# Design review: a nanobody against an LSM domain-containing protein

The target is an LSM domain-containing protein.

Target sequence: MKLWEYVGKKIKVTCIEGETIQGKCNGYTQELDNEPEIASITIDAGDIDYEIYENEIAKIEIVE

Starting nanobody, numbered sequentially along the chain: EVQLVESGGRLVRTGGSLRLSCAASGFIDSIRHIGWFRQAPGKEREVVAAISMRIHLKWHADFVKGRFTISRDNAKNTVYLQMNSLKPEDTAVYYCAASLLLNPHRESDFAYWGQGTQVTVSS

Here is the predicted structure of the unmutated complex.
């Protein structure tokens, strides 16, 4: 999945266990910079920043 | 039926570091998220960070950006808050809380609460 292509976009993420997150994707971390070594994105949902790893993502939708 | 016990709060100097612990016990299989809240004297309780107990999903409030990191140890049913670069405005009682909800966002979404641990940051 090309997670870095979502940086700068407003997205809705559905996680494999059903959690949903919506906000602006404002960061991407490659596998080698993470523990465990799995890429992740950060999502700015207003006063809160989320971080989610690629293996937990079921779907990403760009929203307007 | 869920008990949360915070520990680790103490007096530290500005710029110092502190690690809070939240031990969960009882009927914990239904817990979806554990989070940290704080309440300074005369202020409303505010969310600091939360972490999913099931997937690699966590979030932090903007005002702790880069300074605080939430983590968990599932083998010990314990959630941690690592607090770095502490400021006097971080002085508060810190509460651990648990949510049964899939998408908790605010204080009312958390059903179980610890008794709190005092963090004091001196100049």
């Amino acid at each position: 999945m090309k997670l870095w292509e979502y940086v700068g976009k407003k997205i809705k993420v559905t996680c494999i266990e059903g959690e949903t997150i919506q906000g602006k994707c404002n960061g991407y971390t490659q596998e080698l910079d993470n523990e465990p070594e799995i890429a992740s994105i950060t999502i700015d949902a207003g006063d809160i920043d989320y971080e989610i790893y690629e293996n937990e993502i079921a779907k990403i939708e760009i929203v307007e | 039926e869920v008990q949360l016990v915070e520990s680790g709060g103490r007096l530290v100097r500005t710029g110092g570091s502190l690690r809070l612990s939240c031990a969960a016990s009882g009927f914990i299989d239904s817990i979806r998220h554990i989070g940290w809240f704080r309440q300074a004297p005369g202020k409303e309780r505010e969310v600091v960070a939360a972490i999913s107990m099931r997937i690699h999903l966590k979030w932090h409030a903007d005002f702790v950006k880069g300074r605080f990191t939430i983590s968990r140890d599932n083998a010990k049913n314990t959630v941690y808050l690592q607090m770095n670069s502490l400021k006097p405005e971080d002085t508060a009682v810190y509460y651990c809380a648990a949510s049964l909800l899939l998408n908790p966002h605010r204080e009312s979404d958390f059903a179980y609460w610890g008794q709190g641990t005092q963090v004091t940051v001196s100049s």

All structures and binding effects described here are computed predictions, and none has been measured in an experiment.

## 1. L57W

Binder L57, in CDR2, rests against target E19, I21 and I52, and this variant replaces it with tryptophan. Predicted binding is reduced, so the starting design remains the reference. The variant has no reliably modelled complex to inspect. A plausible inference is that leucine's shape suits the patch formed by the target's isoleucines better than a flat indole ring does.

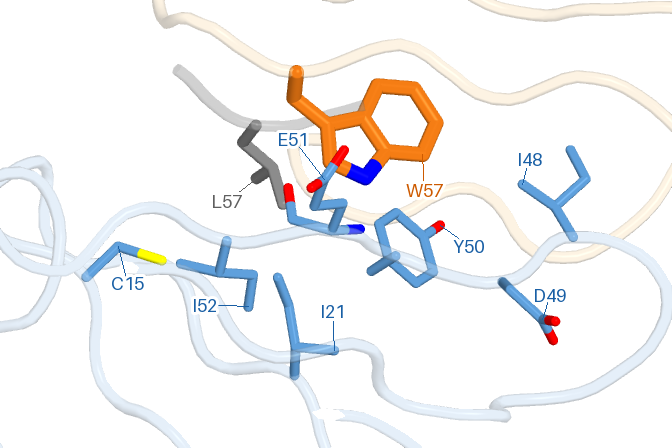
L57W, with the old side chain in gray, the new one in orange and target residues, including I21, Y50 and I52, in blue. Only one of the repeated predictions is pictured each time, with dashes for its possible hydrogen bonds; the discussion ignores those that don't recur across predictions.

## 2. K58R

In CDR2, binder K58 lies against target E51, making a salt bridge and a backbone-to-backbone hydrogen bond with it. With arginine here, predicted affinity is much higher, and the variant becomes the reference. R58 makes the same kinds of contact, so these alone do not explain the gain. Its broad guanidinium group may pair with the carboxylate in a better geometry.

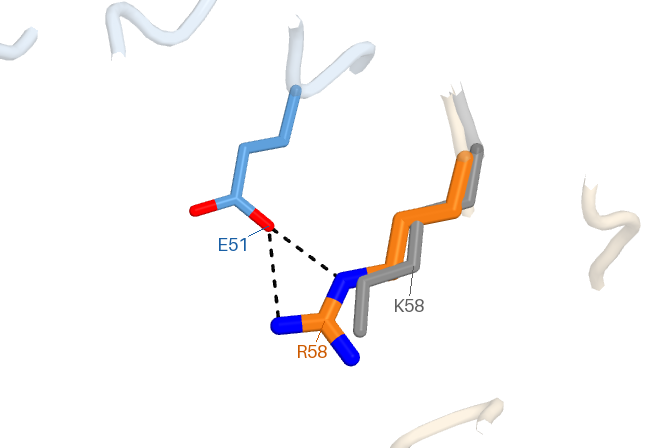
K58R beside target E51.

## 3. N103T and H105V

Two CDR3 residues change together: N103, which hydrogen bonds to the backbone of target T20, and H105, which only grazes target I48 and Y50. Predicted binding is essentially unchanged, and neither change is kept. T103 merely brushes target E19, T20 and Y50, while V105 settles against target I48. The new hydrophobic contact may offset the lost hydrogen bond.

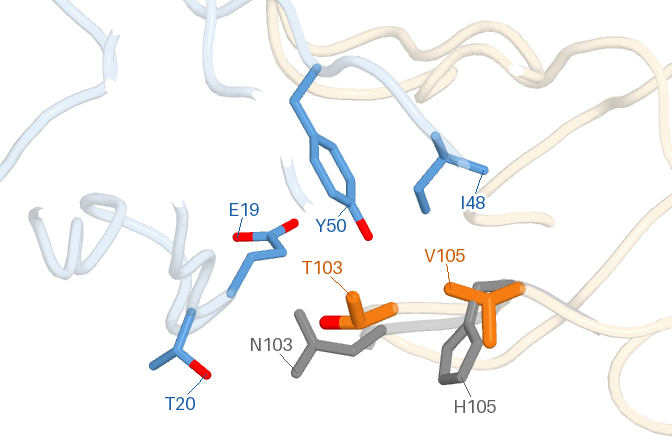
N103T and H105V with target E19, T20, I48 and Y50.

## 4. L102H

Histidine replaces binder L102, a CDR3 residue lying over target G18 and E19. Predicted affinity is far lower, and leucine stays. The binder cannot be placed with confidence. Glycine leaves the target backbone accessible, and an aliphatic side chain may cover it better than a polar ring.

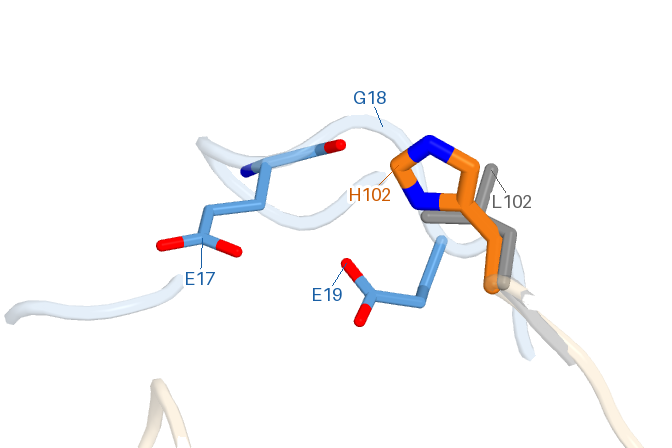
L102H near target E17, G18 and E19.

## 5. H33K and L102Y

This variant puts lysine at CDR1 residue H33, which lightly touches target E19, and tyrosine at L102, which covers target G18 and E19. The pair greatly reduces predicted binding and is dropped. No dependable pose emerges, although lysine could in principle pair with the glutamate. Either change, or both, could be responsible.

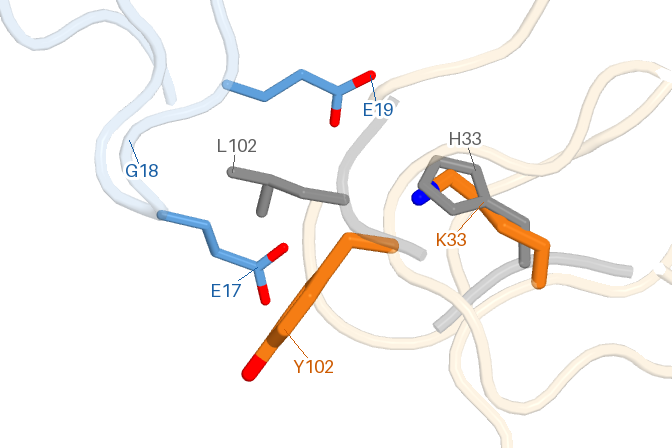
H33K and L102Y with target E17, G18 and E19.

## 6. L57M

Binder L57, in contact with target E19, I21 and I52, becomes methionine. Predicted binding is sharply reduced, and the reference stands. The modelled placement is uncertain. Methionine is hydrophobic and close to leucine in size, so those properties seem insufficient; its flexible, unbranched chain may fill the space less well.

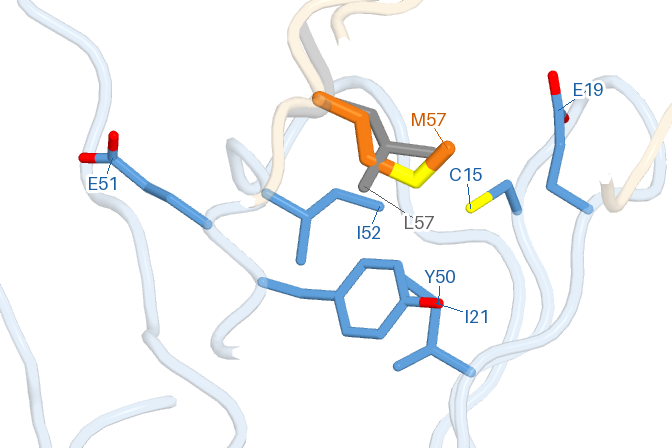
L57M among target residues including E19, I21 and I52.

## 7. H56K and W59N

Both changes fall in CDR2. Binder H56 contacts target P36, Y53 and E56, and its backbone hydrogen bonds to the latter two, while binder W59 lies against target I48 and Y50. Predicted affinity is much lower, so both original residues remain. There is no trustworthy pose. Asparagine probably gives up tryptophan's broad hydrophobic contact, but that cost cannot be separated from the loss of the histidine ring.

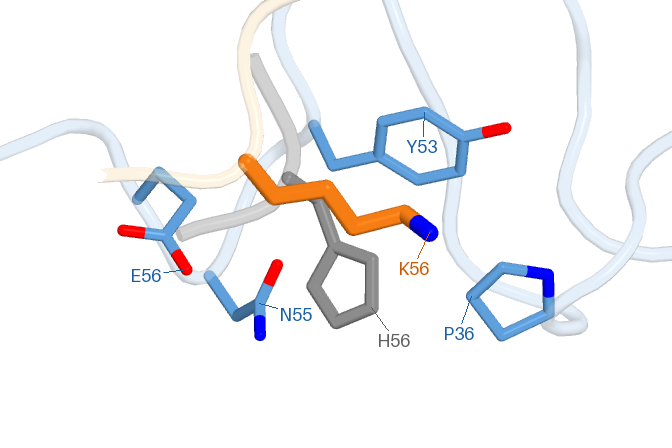
H56K with target P36, Y53, N55 and E56.

## 8. L57I

Binder L57 is exchanged for its isomer, isoleucine, at the contact with target E19, I21 and I52. The result is a large reduction in predicted binding, and the change is discarded. No convincing complex is modelled. Moving the branch next to the backbone may spoil the fit even though size and hydrophobicity are preserved.

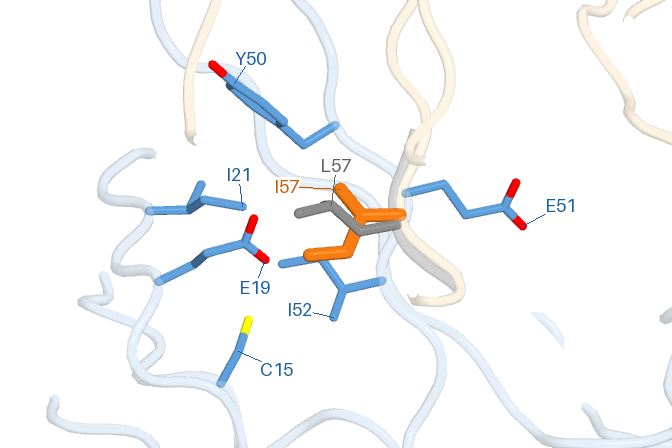
L57I with nearby target residues, including C15, I21 and I52.

## 9. P104G and H105M

In CDR3, glycine replaces P104, which has no lasting contact with the target, and methionine replaces H105, which skims target I48 and Y50. Predicted binding is improved, and both changes join K58R in the reference. G104 also makes no persistent contact, but M105 now leans on target E19. The gain could come from that packing, from a loop freed of proline's constraint, or from both.

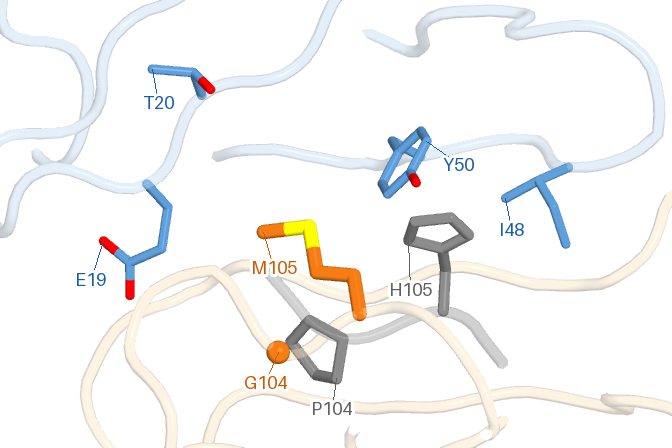
P104G and H105M with target E19, T20, I48 and Y50.

## 10. H56V and W59N

Valine replaces binder H56, next to target P36, Y53 and E56, and asparagine replaces binder W59, next to target I48 and Y50. Predicted affinity is far lower, and the reference holds. The binding geometry is unresolved. W59N is shared with variant 7, which makes it a suspect, but it is never tested alone, and both variants also remove H56.

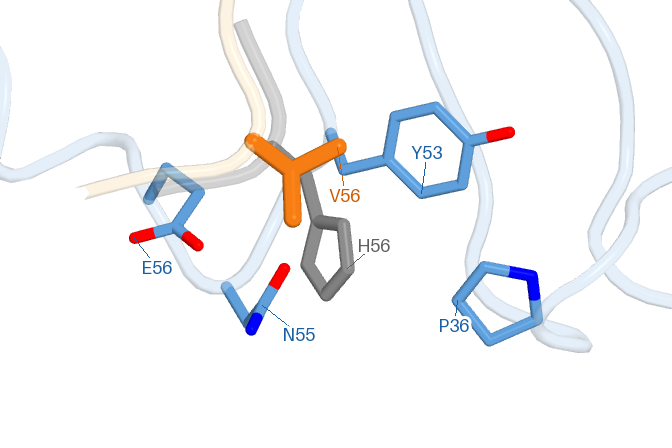
H56V beside target P36, Y53, N55 and E56.

## 11. L57H

Histidine takes the place of binder L57 against target E19, I21 and I52. Predicted binding is strongly reduced, so leucine is retained. Again no pose is reliable, though a polar ring is probably a poor partner for the isoleucines. Together with the tryptophan, methionine and isoleucine variants, this suggests a site selective for leucine's particular shape.

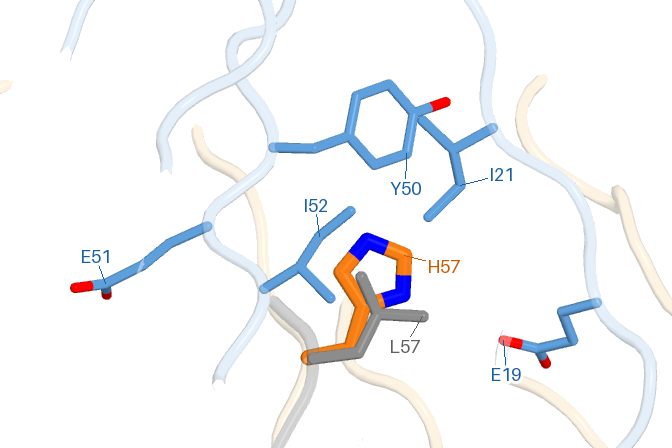
L57H with target E19, I21, Y50, E51 and I52.

## 12. N103T

Binder N103, hydrogen bonded to the backbone of target T20, changes to threonine on its own. Predicted affinity is much lower, and asparagine stays. T103 has no sustained contact with the target, suggesting that the amide helps anchor CDR3. The same change is tolerated in variant 3, where V105 may compensate and the loop still contains P104.

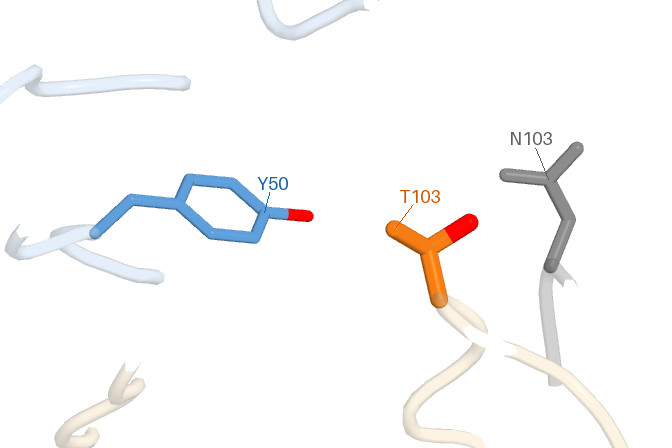
N103T near target Y50, with the old binder overlaid on the new pose.

## 13. D109E

Binder D109, a CDR3 residue without a stable target contact, is lengthened to glutamate. This leaves predicted binding about unchanged, and the reference keeps aspartate. E109 does not engage the target either, so the change probably matters little because it preserves the charge and lies outside the interface.

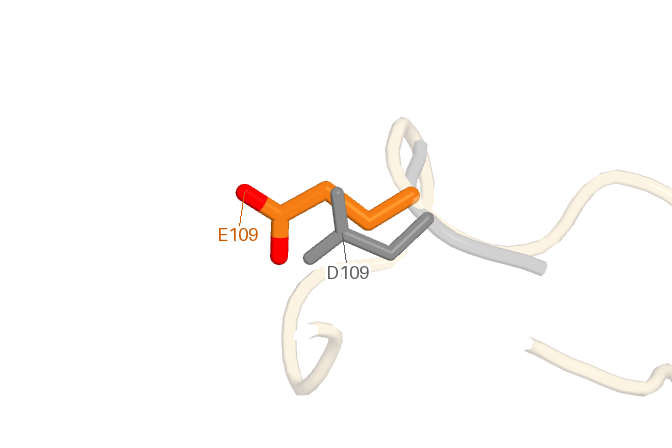
D109E, with no target residue close enough to be drawn.

## 14. H33Y

Tyrosine replaces binder H33 in CDR1, where histidine makes only glancing contact with target E19. Predicted binding is greatly improved, making this the new reference. Y33 both packs against target E19 and hydrogen bonds to it, probably because the longer side chain brings a hydroxyl within reach.

Nearby, binder I55 and N103 gain packing against target E19, and N103 adds a hydrogen bond to the backbone of target G18. Binder R32 loses a salt bridge with target E17, a cost that the closer fit appears to outweigh.

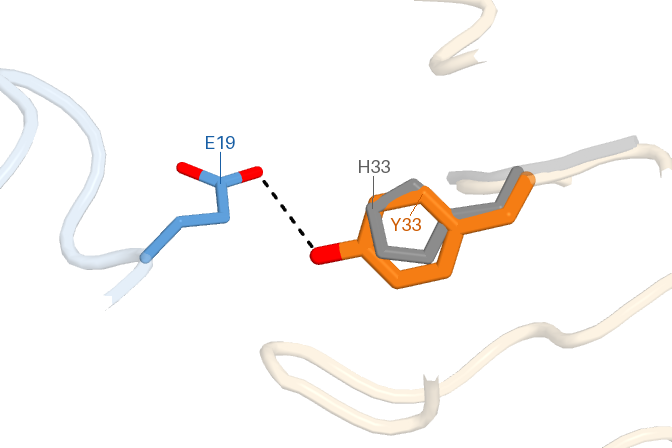
H33Y beside target E19.

## 15. R58K

Binder R58, joined to target E51 by a salt bridge and a backbone hydrogen bond, reverts to lysine. Predicted affinity is lower, so arginine is kept. K58 preserves both interactions and packs against E51, and binder R32 regains its bridge to target E17. However, binder L57 and N103 lose their packing with target E19, and N103 loses its bond to target G18. The preference agrees with variant 2, and arginine may help seat the wider interface.

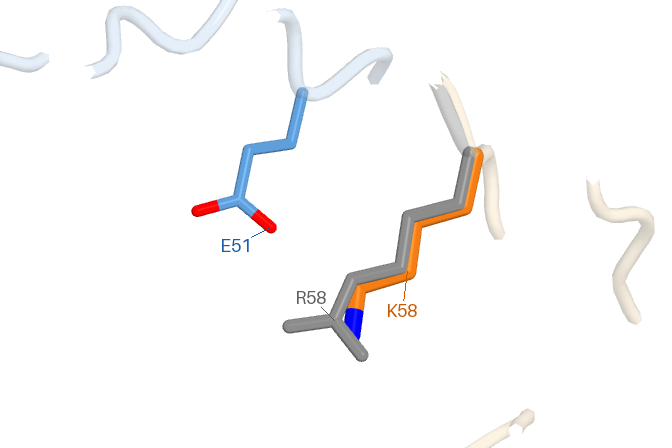
R58K beside target E51.

## 16. L102H

Histidine again replaces binder L102 over target G18 and E19, now in a reference carrying Y33, G104 and M105. Predicted binding is reduced, and the change is not adopted. H102 hydrogen bonds to the backbone of target E17, and binder M105 gains contact with target Y50. In exchange, binder I55 stops packing against target E19, and hydrogen bonds from binder H56 to target E56 and from binder N103 to target T20 disappear. The penalty is milder than in variant 4, perhaps because the surrounding interface offers more support, but both comparisons favor leucine.

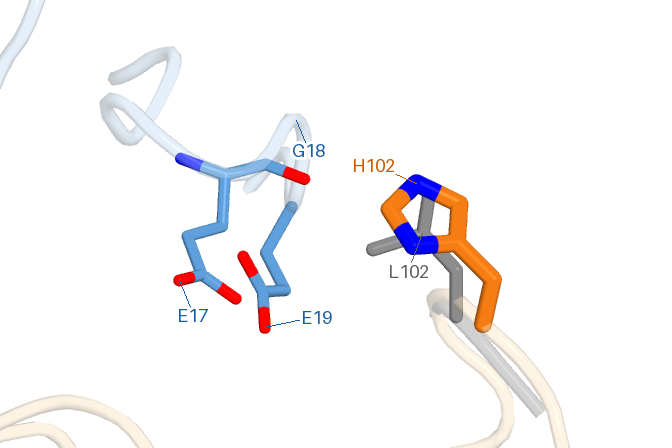
L102H with target E17, G18 and E19.

## Final design

The best design carries H33Y, K58R, P104G and H105M. Its predicted affinity is much higher than that of the starting nanobody, and its interface is modelled with confidence.

Final sequence: EVQLVESGGRLVRTGGSLRLSCAASGFIDSIRYIGWFRQAPGKEREVVAAISMRIHLRWHADFVKGRFTISRDNAKNTVYLQMNSLKPEDTAVYYCAASLLLNGMRESDFAYWGQGTQVTVSS

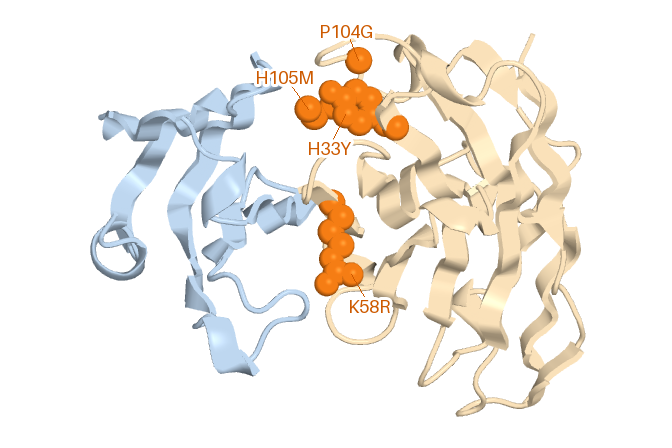
The whole final complex, with the target in pale blue, the binder in pale orange and side chains that differ from the start as orange spheres.

## What this target wants from a binder

The predictions favor backbone pairing along the target's D47 to Y53 segment, with binder H56, R58, H60 and D62 bonding to target Y53, E51, D49 and D47, respectively. Along this stretch of the binder, they prefer leucine at 57 against target I21 and I52, and arginine over lysine at 58. Binder H56 and W59 supply ring packing, although their separate contributions are unknown. Binder I55 adds further packing and framework K65 forms a salt bridge with target D49, but neither is tested.

The other focus is target G18, E19 and T20. Here the predictions favor a binder with tyrosine at 33 for packing and hydrogen bonding, leucine at 102 for aliphatic cover, and asparagine at 103 to reach the target backbone. Binder G104 and M105 are supported only as a pair.

The modelled results argue against replacing binder L57, even conservatively, against histidine at 102, and against N103T alone. They also disfavor H33K with L102Y, and W59N with H56K or H56V. Although the target surface is acidic, the largest predicted gains come from refining contacts with its E19 and E51 without adding positive charge.